# A minibinder against a Paenibacillus HEPN domain

The starting design is a 93-residue minibinder that lays a strand and a helix against its target, a Cthe-2314-like HEPN domain-containing protein from Paenibacillus. Every structure and binding effect described here is computed, not measured.

Target sequence: MIMYVSCVTCEEEYSFDLTDDLYYEFTCSKGHENVFFIKRHKFELLFKMGLFALCDGYYREAASNFAAAIERFHEFCINVFSCYNGQDSLQIADKIFRVNDSKFESELDESWRELARQSERQYGAYIMLYLITFKRHPQLMKRKSIEFRNNIVHKGAFPDKGRTTEYAKGTYDYIHSKFLELKKEIPEITEHVYSREIRKFRDDKLEIYNGKTLVTYLPNTPFGVERSLEALINIDFEEAKMQAMSERHL

Starting binder: MKKIKFKLDDDVTVYFYNRKDKFIIQIDFNDLEENGNFKDVVVFHESFDDDFLDMVAFEFFEMYQEYSKDDPDYTIDALDDFLDEAVKKLKEM

Predicted starting complex, target first:
């Protein structure tokens, strides 16, 4: 997937391939040094790429991206629930995450290595952490959706537009409803975990990036943490699809 | 290009502005520690809908909070005043 950004100072356009890199650097033709950070999680980017594929008629590719978005969303939720239940205290006014917690983060990293190897382990962990956090059983993915995905990913099935669109809407409704629950019920830790990497990056800025411009790029997504709860409620699947079709890139 | 400027102190200046289909929050830090110059910039698609102020406030609060940890309550109050004025000026332009 190609990303397009511009030098903030001179507006010269730059393109790069989206990778797993945390940030990207370029120097424009006038010598302005820029460091770009993409402030979006994989579940948001993968869902948007699934919409691009759906609208272009690549239904297998769309379904694969939607399935991956669900898996990365469970991964995001595991991080949120783990940090929520591992915190000593939260101060709303100060947003003091005394993540006291260099030890807990180290313990979390060790456990995470085992979970990250298999999506079924992640799904089990998500279910139990959801239950512990909210004291209720989560609404699960429908069995028919799981079977649809398994046929495409494991058996090479060729889905039609209708079935792929149903899967896309089911994927959106699943992620969107759960993201709304996070924003509504545990907003402070959700926002903290969502912005953790850019916050760490900013903490180092004066020592590493003197004379440079740090640019945080926010590709439009229907799941942005910066959106209010009211705004997120009003973005249904058709609106999310229409927004994805109106943009040239992530 | 219309640009709204706020000087927060001798070393910190904030800009809010449009650039084509983008809205930009820019904080310029000048001579912070060891005479360094640095820019912290957030770029997002401009929407100017009812929730745009909330999005801008969220991102600006995250940007500035790291630099003003000594008095976060004052920062929040100052942010609300800046954003209300900035949005009004941008809508008039």

The binder's fourth strand pairs with the target strand running from Lys212 to Leu218, through backbone hydrogen bonds from binder Lys39, Val41 and Val43. Alongside it, the first helix sets Met55 and Phe58 against the target loop around Glu226, while Glu59 and Glu62 form salt bridges with the target's own Lys39.

Each variant is built on, and compared with, the best design so far, called the reference. Mutations are always in the binder.

## The sheet and the first helix

The prediction for p.Gln26Phe is strongly affinity-reducing. Gln26, on the third strand, only grazes target Val8, and with phenylalanine there the binder has no reliable placement. The bulky ring may fit poorly, but so faint a contact explains little.

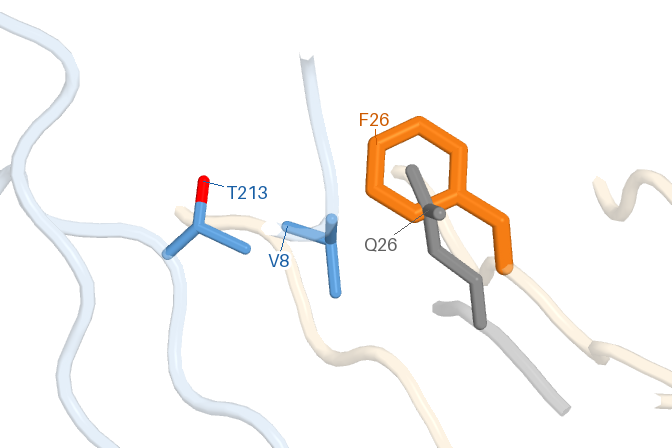
Close-up of p.Gln26Phe, with the old side chain gray, the new one orange, and target Val8 and Thr213 blue. These views use one predicted model apiece and draw its polar contacts as dashes; the text goes by what most predictions agree on, which may be fewer bonds.

Swapped into the reference, p.Phe58Leu + p.Glu59Tyr + p.Glu66Asp severely impairs modelled binding. No dependable complex emerges. Plausible costs are the ring of Phe58, which rests against target Glu191, Val225 and Glu226, and the salt bridge from Glu59 to target Lys39. Position 66, near target Asp203, keeps its negative charge.

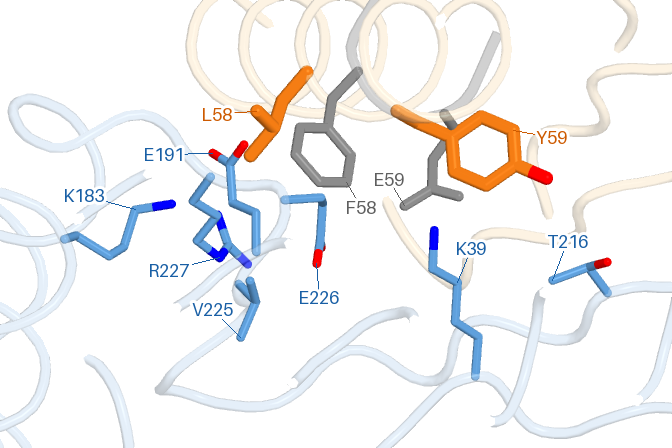
Close-up of p.Phe58Leu + p.Glu59Tyr, with target residues including Lys39, Glu191, Val225 and Glu226.

The p.Phe38Glu + p.Phe44Trp + p.Asp54Ser variant is predicted to leave the binder far less able to bind. Its placement becomes uncertain. In the reference, Phe38 nestles against target Tyr209 and Leu214, Phe44 meets target Leu218, and Asp54 skims target Glu226 and Ser228. Glutamate seems ill suited to the hydrophobic patch around position 38, though any of the three could contribute.

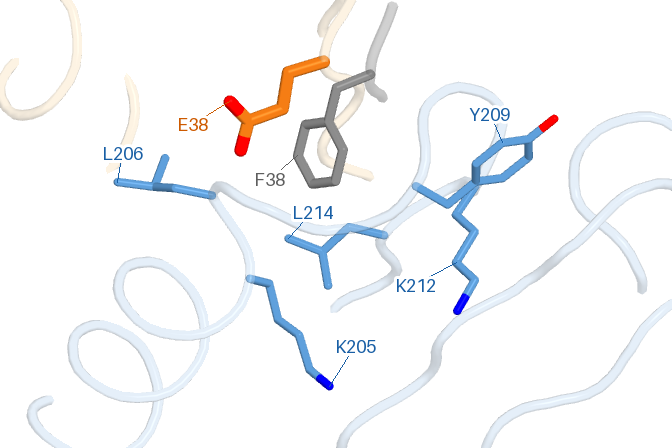
Close-up of p.Phe38Glu, with target residues including Leu206, Tyr209 and Leu214.

With the reference as the baseline, p.Met63Leu lowers predicted affinity. Met63 lies against target Arg202, which the shorter, branched leucine hardly reaches. Binder Phe38, Val41 and Val42 also lose some packing along the target strand, so the effect may spread beyond the helix.

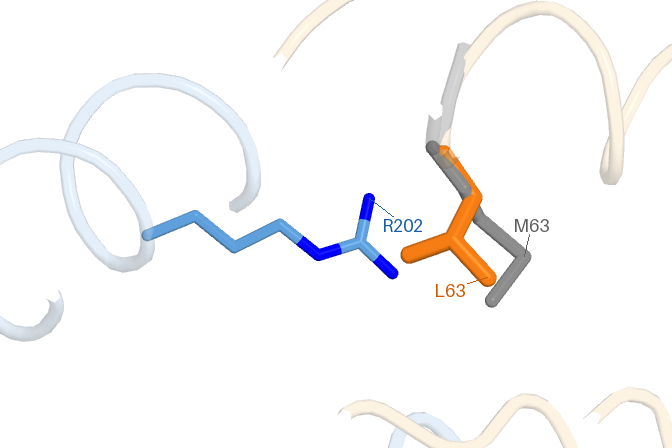
Close-up of p.Met63Leu with target Arg202.

One would expect p.Phe44Asp to bind far more weakly than the reference. Phe44 covers target Leu218, and with aspartate no convincing bound arrangement is found. A small, charged group is probably a poor substitute for a ring beside leucine.

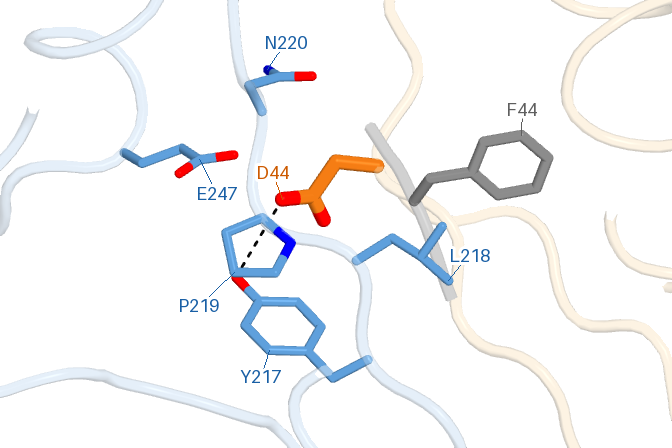
Close-up of p.Phe44Asp, with target residues including Leu218, Asn220 and Glu247.

Assessed computationally, p.Lys22Leu + p.Lys39Tyr + p.Asp54Ser falls far short of the reference. The complex can no longer be modelled with confidence. Beforehand, binder Lys39 leans on target Thr213 and pairs its backbone with target Lys212 and Leu214, while Lys22 brushes target Tyr217 and Asp54 makes only glancing contacts. Their effects cannot be separated, and the starting design remains the reference.

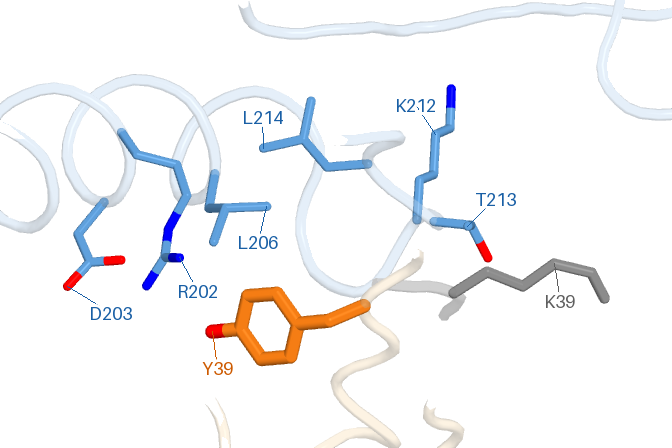
Close-up of p.Lys39Tyr, with target residues including Lys212, Thr213 and Leu214.

## The connecting loop and its flanking strand and helix

The prediction for p.Glu46Leu is affinity-enhancing. Neither side chain at this loop position holds a steady contact with the target. Nearby, however, binder Asp49 and Asp51 gain salt bridges to target Arg227, and Asp51 hydrogen-bonds to the backbone of target Ser228, although binder Val41, Val42 and Glu59 lose some packing. Removing one charge may let this acidic loop settle differently. The mutation is carried forward into the new reference.

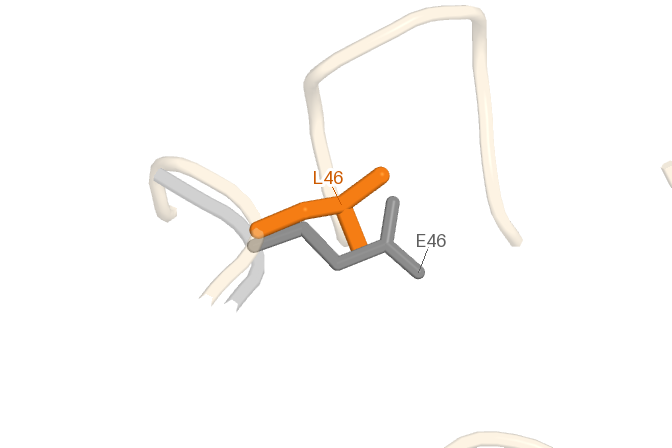
Close-up of p.Glu46Leu, with no target residue near enough to be drawn.

Introduced into this reference, p.Asn37Ala + p.Glu59Val + p.Glu62Met sharply impairs predicted binding. Both glutamates give up their salt bridges to target Lys39, and position 62 also loses its links to target Arg199 and Ser195. Ala37 lacks the backbone hydrogen bonds that Asn37 makes to target Asn210 and Gly211. Binder Glu66 picks up target Arg199, but that apparently cannot replace so much polar contact.

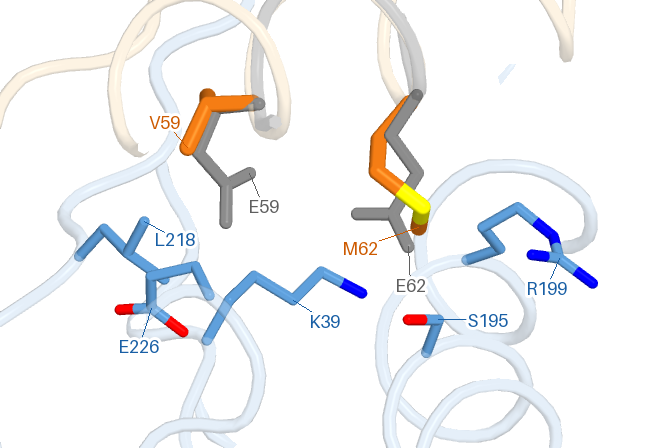
Close-up of p.Glu59Val + p.Glu62Met, with target residues including Lys39, Ser195 and Arg199.

The p.Asp40Asn + p.Val42Phe + p.Phe44His variant is expected to be much less able to bind. Neutral Asn40 forfeits the salt bridge to target Arg202, Phe42 makes only light contact despite its size, and His44 grazes target Asn220 and Glu247 instead of Leu218. The binder shifts, and its Asn37 and Lys39 lose backbone hydrogen bonds, suggesting that one end of the strand pairing comes loose.

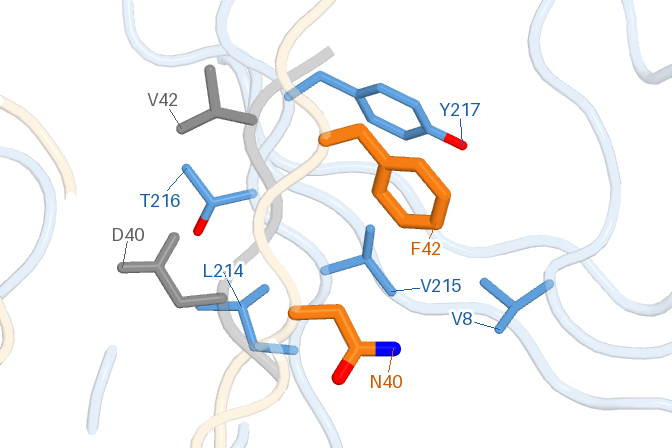
Close-up of p.Asp40Asn + p.Val42Phe, with the old binder laid onto the new pose beside target Val8 and Leu214 to Tyr217.

Relative to the reference, p.His45Asp + p.Glu66Asp + p.Ala78Gln raises computed affinity. His45 sits against target Asn220 and Glu247, whereas Asp45 contacts and hydrogen-bonds to target Tyr217, despite the nearby negative charge of Glu247. Glu66 rests on target Arg199 close to target Asp203, while the shorter Asp66 forms a salt bridge with target Arg202. Position 78 has no lasting target contact either way. Either new polar interaction could help, but no mutation is isolated, and all three join the reference.

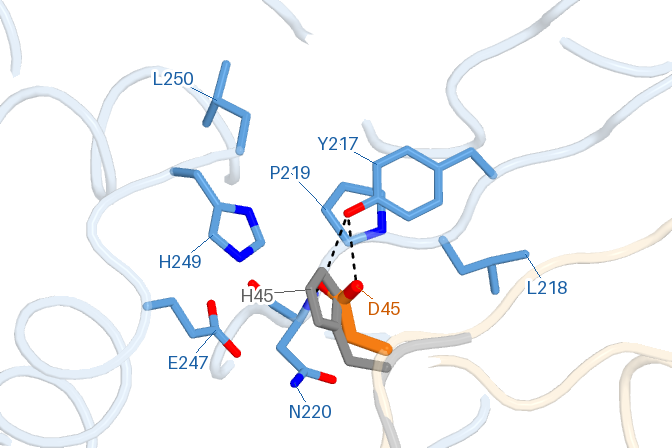
Close-up of p.His45Asp, with target residues including Tyr217, Asn220 and Glu247.

## The paired strand and its surroundings

One would expect p.Asn37Lys to bind about as tightly as the new reference. The hydrogen bonds to target Asn210 and Gly211 persist, as they use backbone atoms that lysine also supplies. Binder Glu62 gains a salt bridge to target Arg199 without evident benefit, and the mutation is not kept.

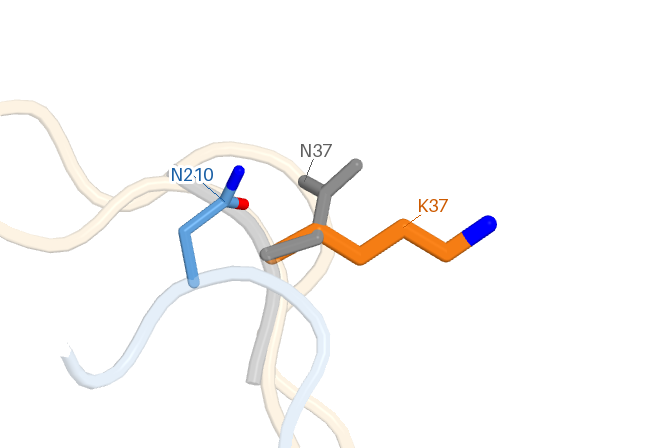
Close-up of p.Asn37Lys with target Asn210.

In the modelled comparison, p.Phe6Tyr + p.Asn37Lys + p.Phe82Thr underperforms the reference. Lys37 keeps the same backbone bonds, and positions 6 and 82 have no stable target contact before or after. Because p.Asn37Lys alone is about neutral, suspicion falls on the two phenylalanine replacements, which may disturb the binder's own fold.

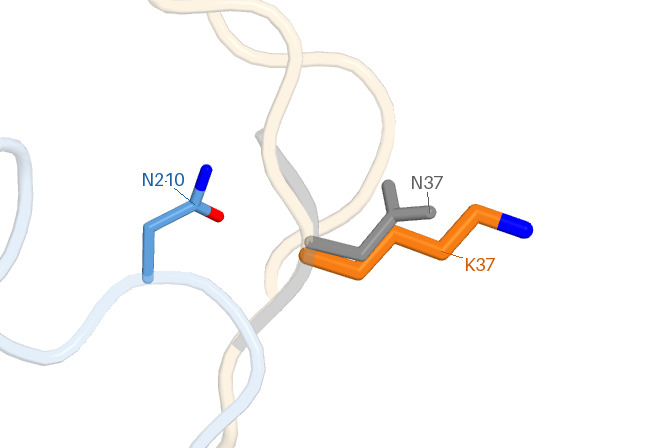
Close-up of this variant's p.Asn37Lys mutation with target Asn210.

The prediction for p.Lys22Asn is strongly affinity-reducing. Lys22 just reaches target Tyr217, while the shorter, neutral asparagine makes no steady contact, and binder Phe38 gains packing against target Leu206. These small changes do not explain so large a drop.

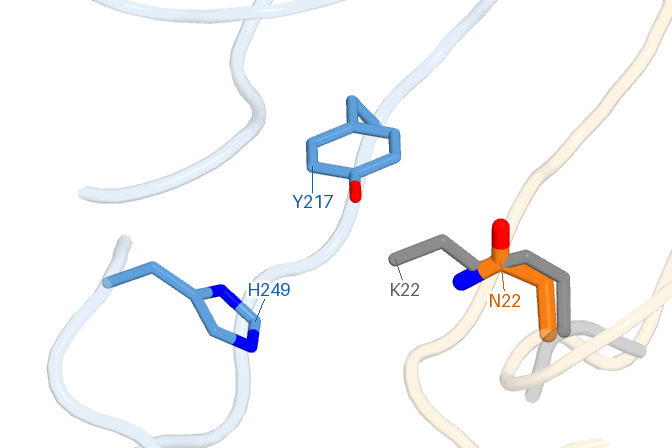
Close-up of p.Lys22Asn with target Tyr217 and His249.

Placed in the reference, p.Val43Ile + p.Met63Leu + p.Asp70Lys greatly impairs computed binding. Ile43 keeps valine's backbone bonds and its contact with target Tyr217, and adds target Val215. Leu63 grazes target Arg202, which Met63 no longer holds, and position 70 has no steady partner. Binder Phe38 loses target Leu214, as it does with p.Met63Leu alone, but the contacts leave the size of the penalty unclear.

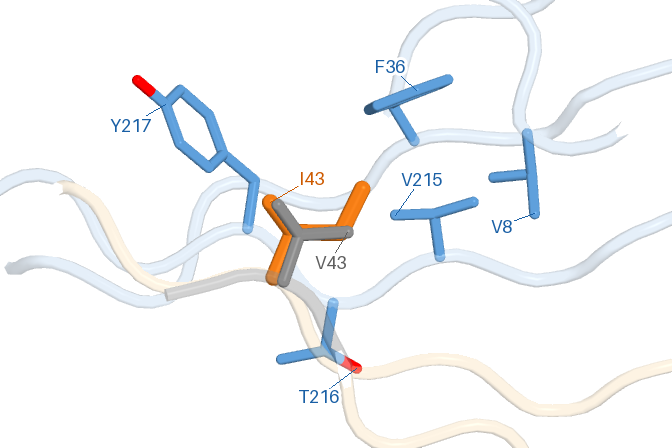
Close-up of p.Val43Ile, with target residues including Val215, Thr216 and Tyr217.

Against the same baseline, p.Asn37Lys + p.Phe58Tyr + p.Asp70Tyr lowers predicted affinity. Lys37 and Tyr58 keep their predecessors' partners, and Tyr70 finds none. Binder Glu62, however, trades target Lys39 and Ser195 for Arg199, and binder Phe38 loses target Tyr209. The new hydroxyl at position 58 may unsettle Glu62 one helical turn away, though Tyr70 could also be responsible.

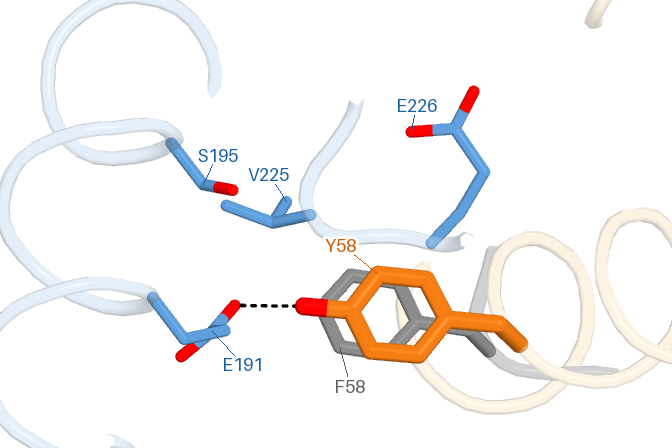
Close-up of p.Phe58Tyr with target Glu191, Ser195, Val225 and Glu226.

One would expect p.Val41Asn to bind more weakly than the reference. Val41 fits among target Val8, Thr213 and Val215, and asparagine retains only Val8 of these. It keeps its own strand pairing and adds a hydrogen bond to the backbone of target Leu214, but binder Val43 loses its backbone bond to target Leu218. Nonpolar packing seems worth more here than an extra hydrogen bond.

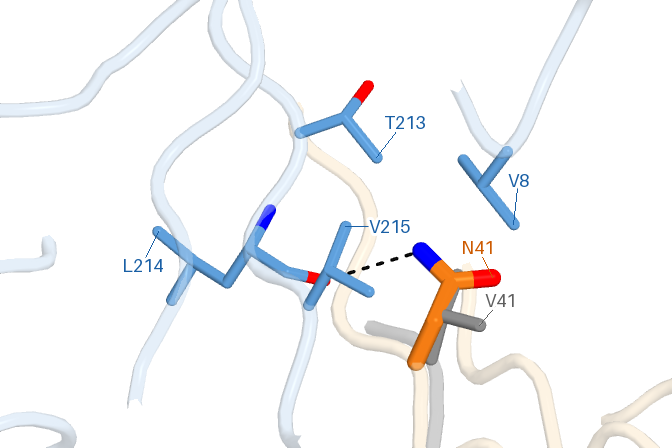
Close-up of p.Val41Asn with target Val8, Thr213, Leu214 and Val215.

## The whole interface

The best design is p.His45Asp + p.Glu46Leu + p.Glu66Asp + p.Ala78Gln. It is predicted to be far better than the starting binder, and its interface is modelled with confidence.

Final binder: MKKIKFKLDDDVTVYFYNRKDKFIIQIDFNDLEENGNFKDVVVFDLSFDDDFLDMVAFEFFEMYQDYSKDDPDYTIDQLDDFLDEAVKKLKEM

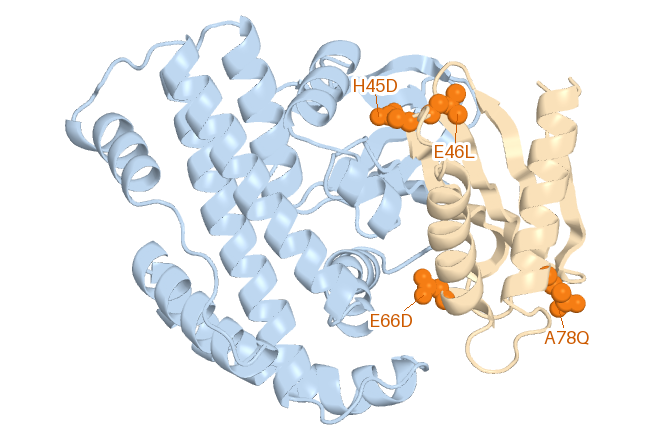
The final complex, with the target pale blue, the binder pale orange and side chains that differ from the start as orange spheres.

The predictions favor a binder strand that pairs with target Lys212 to Leu218 and carries nonpolar side chains: phenylalanine at 38 and 44, and valine at 41 and 43. Single mutations support this directly at 41 and 44. Position 37 works through its backbone and accepts asparagine or lysine.

On the binder helix, they favor keeping Phe58 and Met63, with Glu59 and Glu62 facing target Lys39. Asp45 against target Tyr217 and Asp66 against target Arg202 are favored as part of a set with Gln78. Leucine is preferred to glutamate at 46, perhaps because it helps the binder loop engage target Arg227.

The computed results argue against asparagine at 41, aspartate at 44, phenylalanine at 26, and combinations that strip the helix of its salt bridges. They also favor retaining binder Lys22 and, less certainly, Phe6 and Phe82, even though these residues touch the target little or not at all.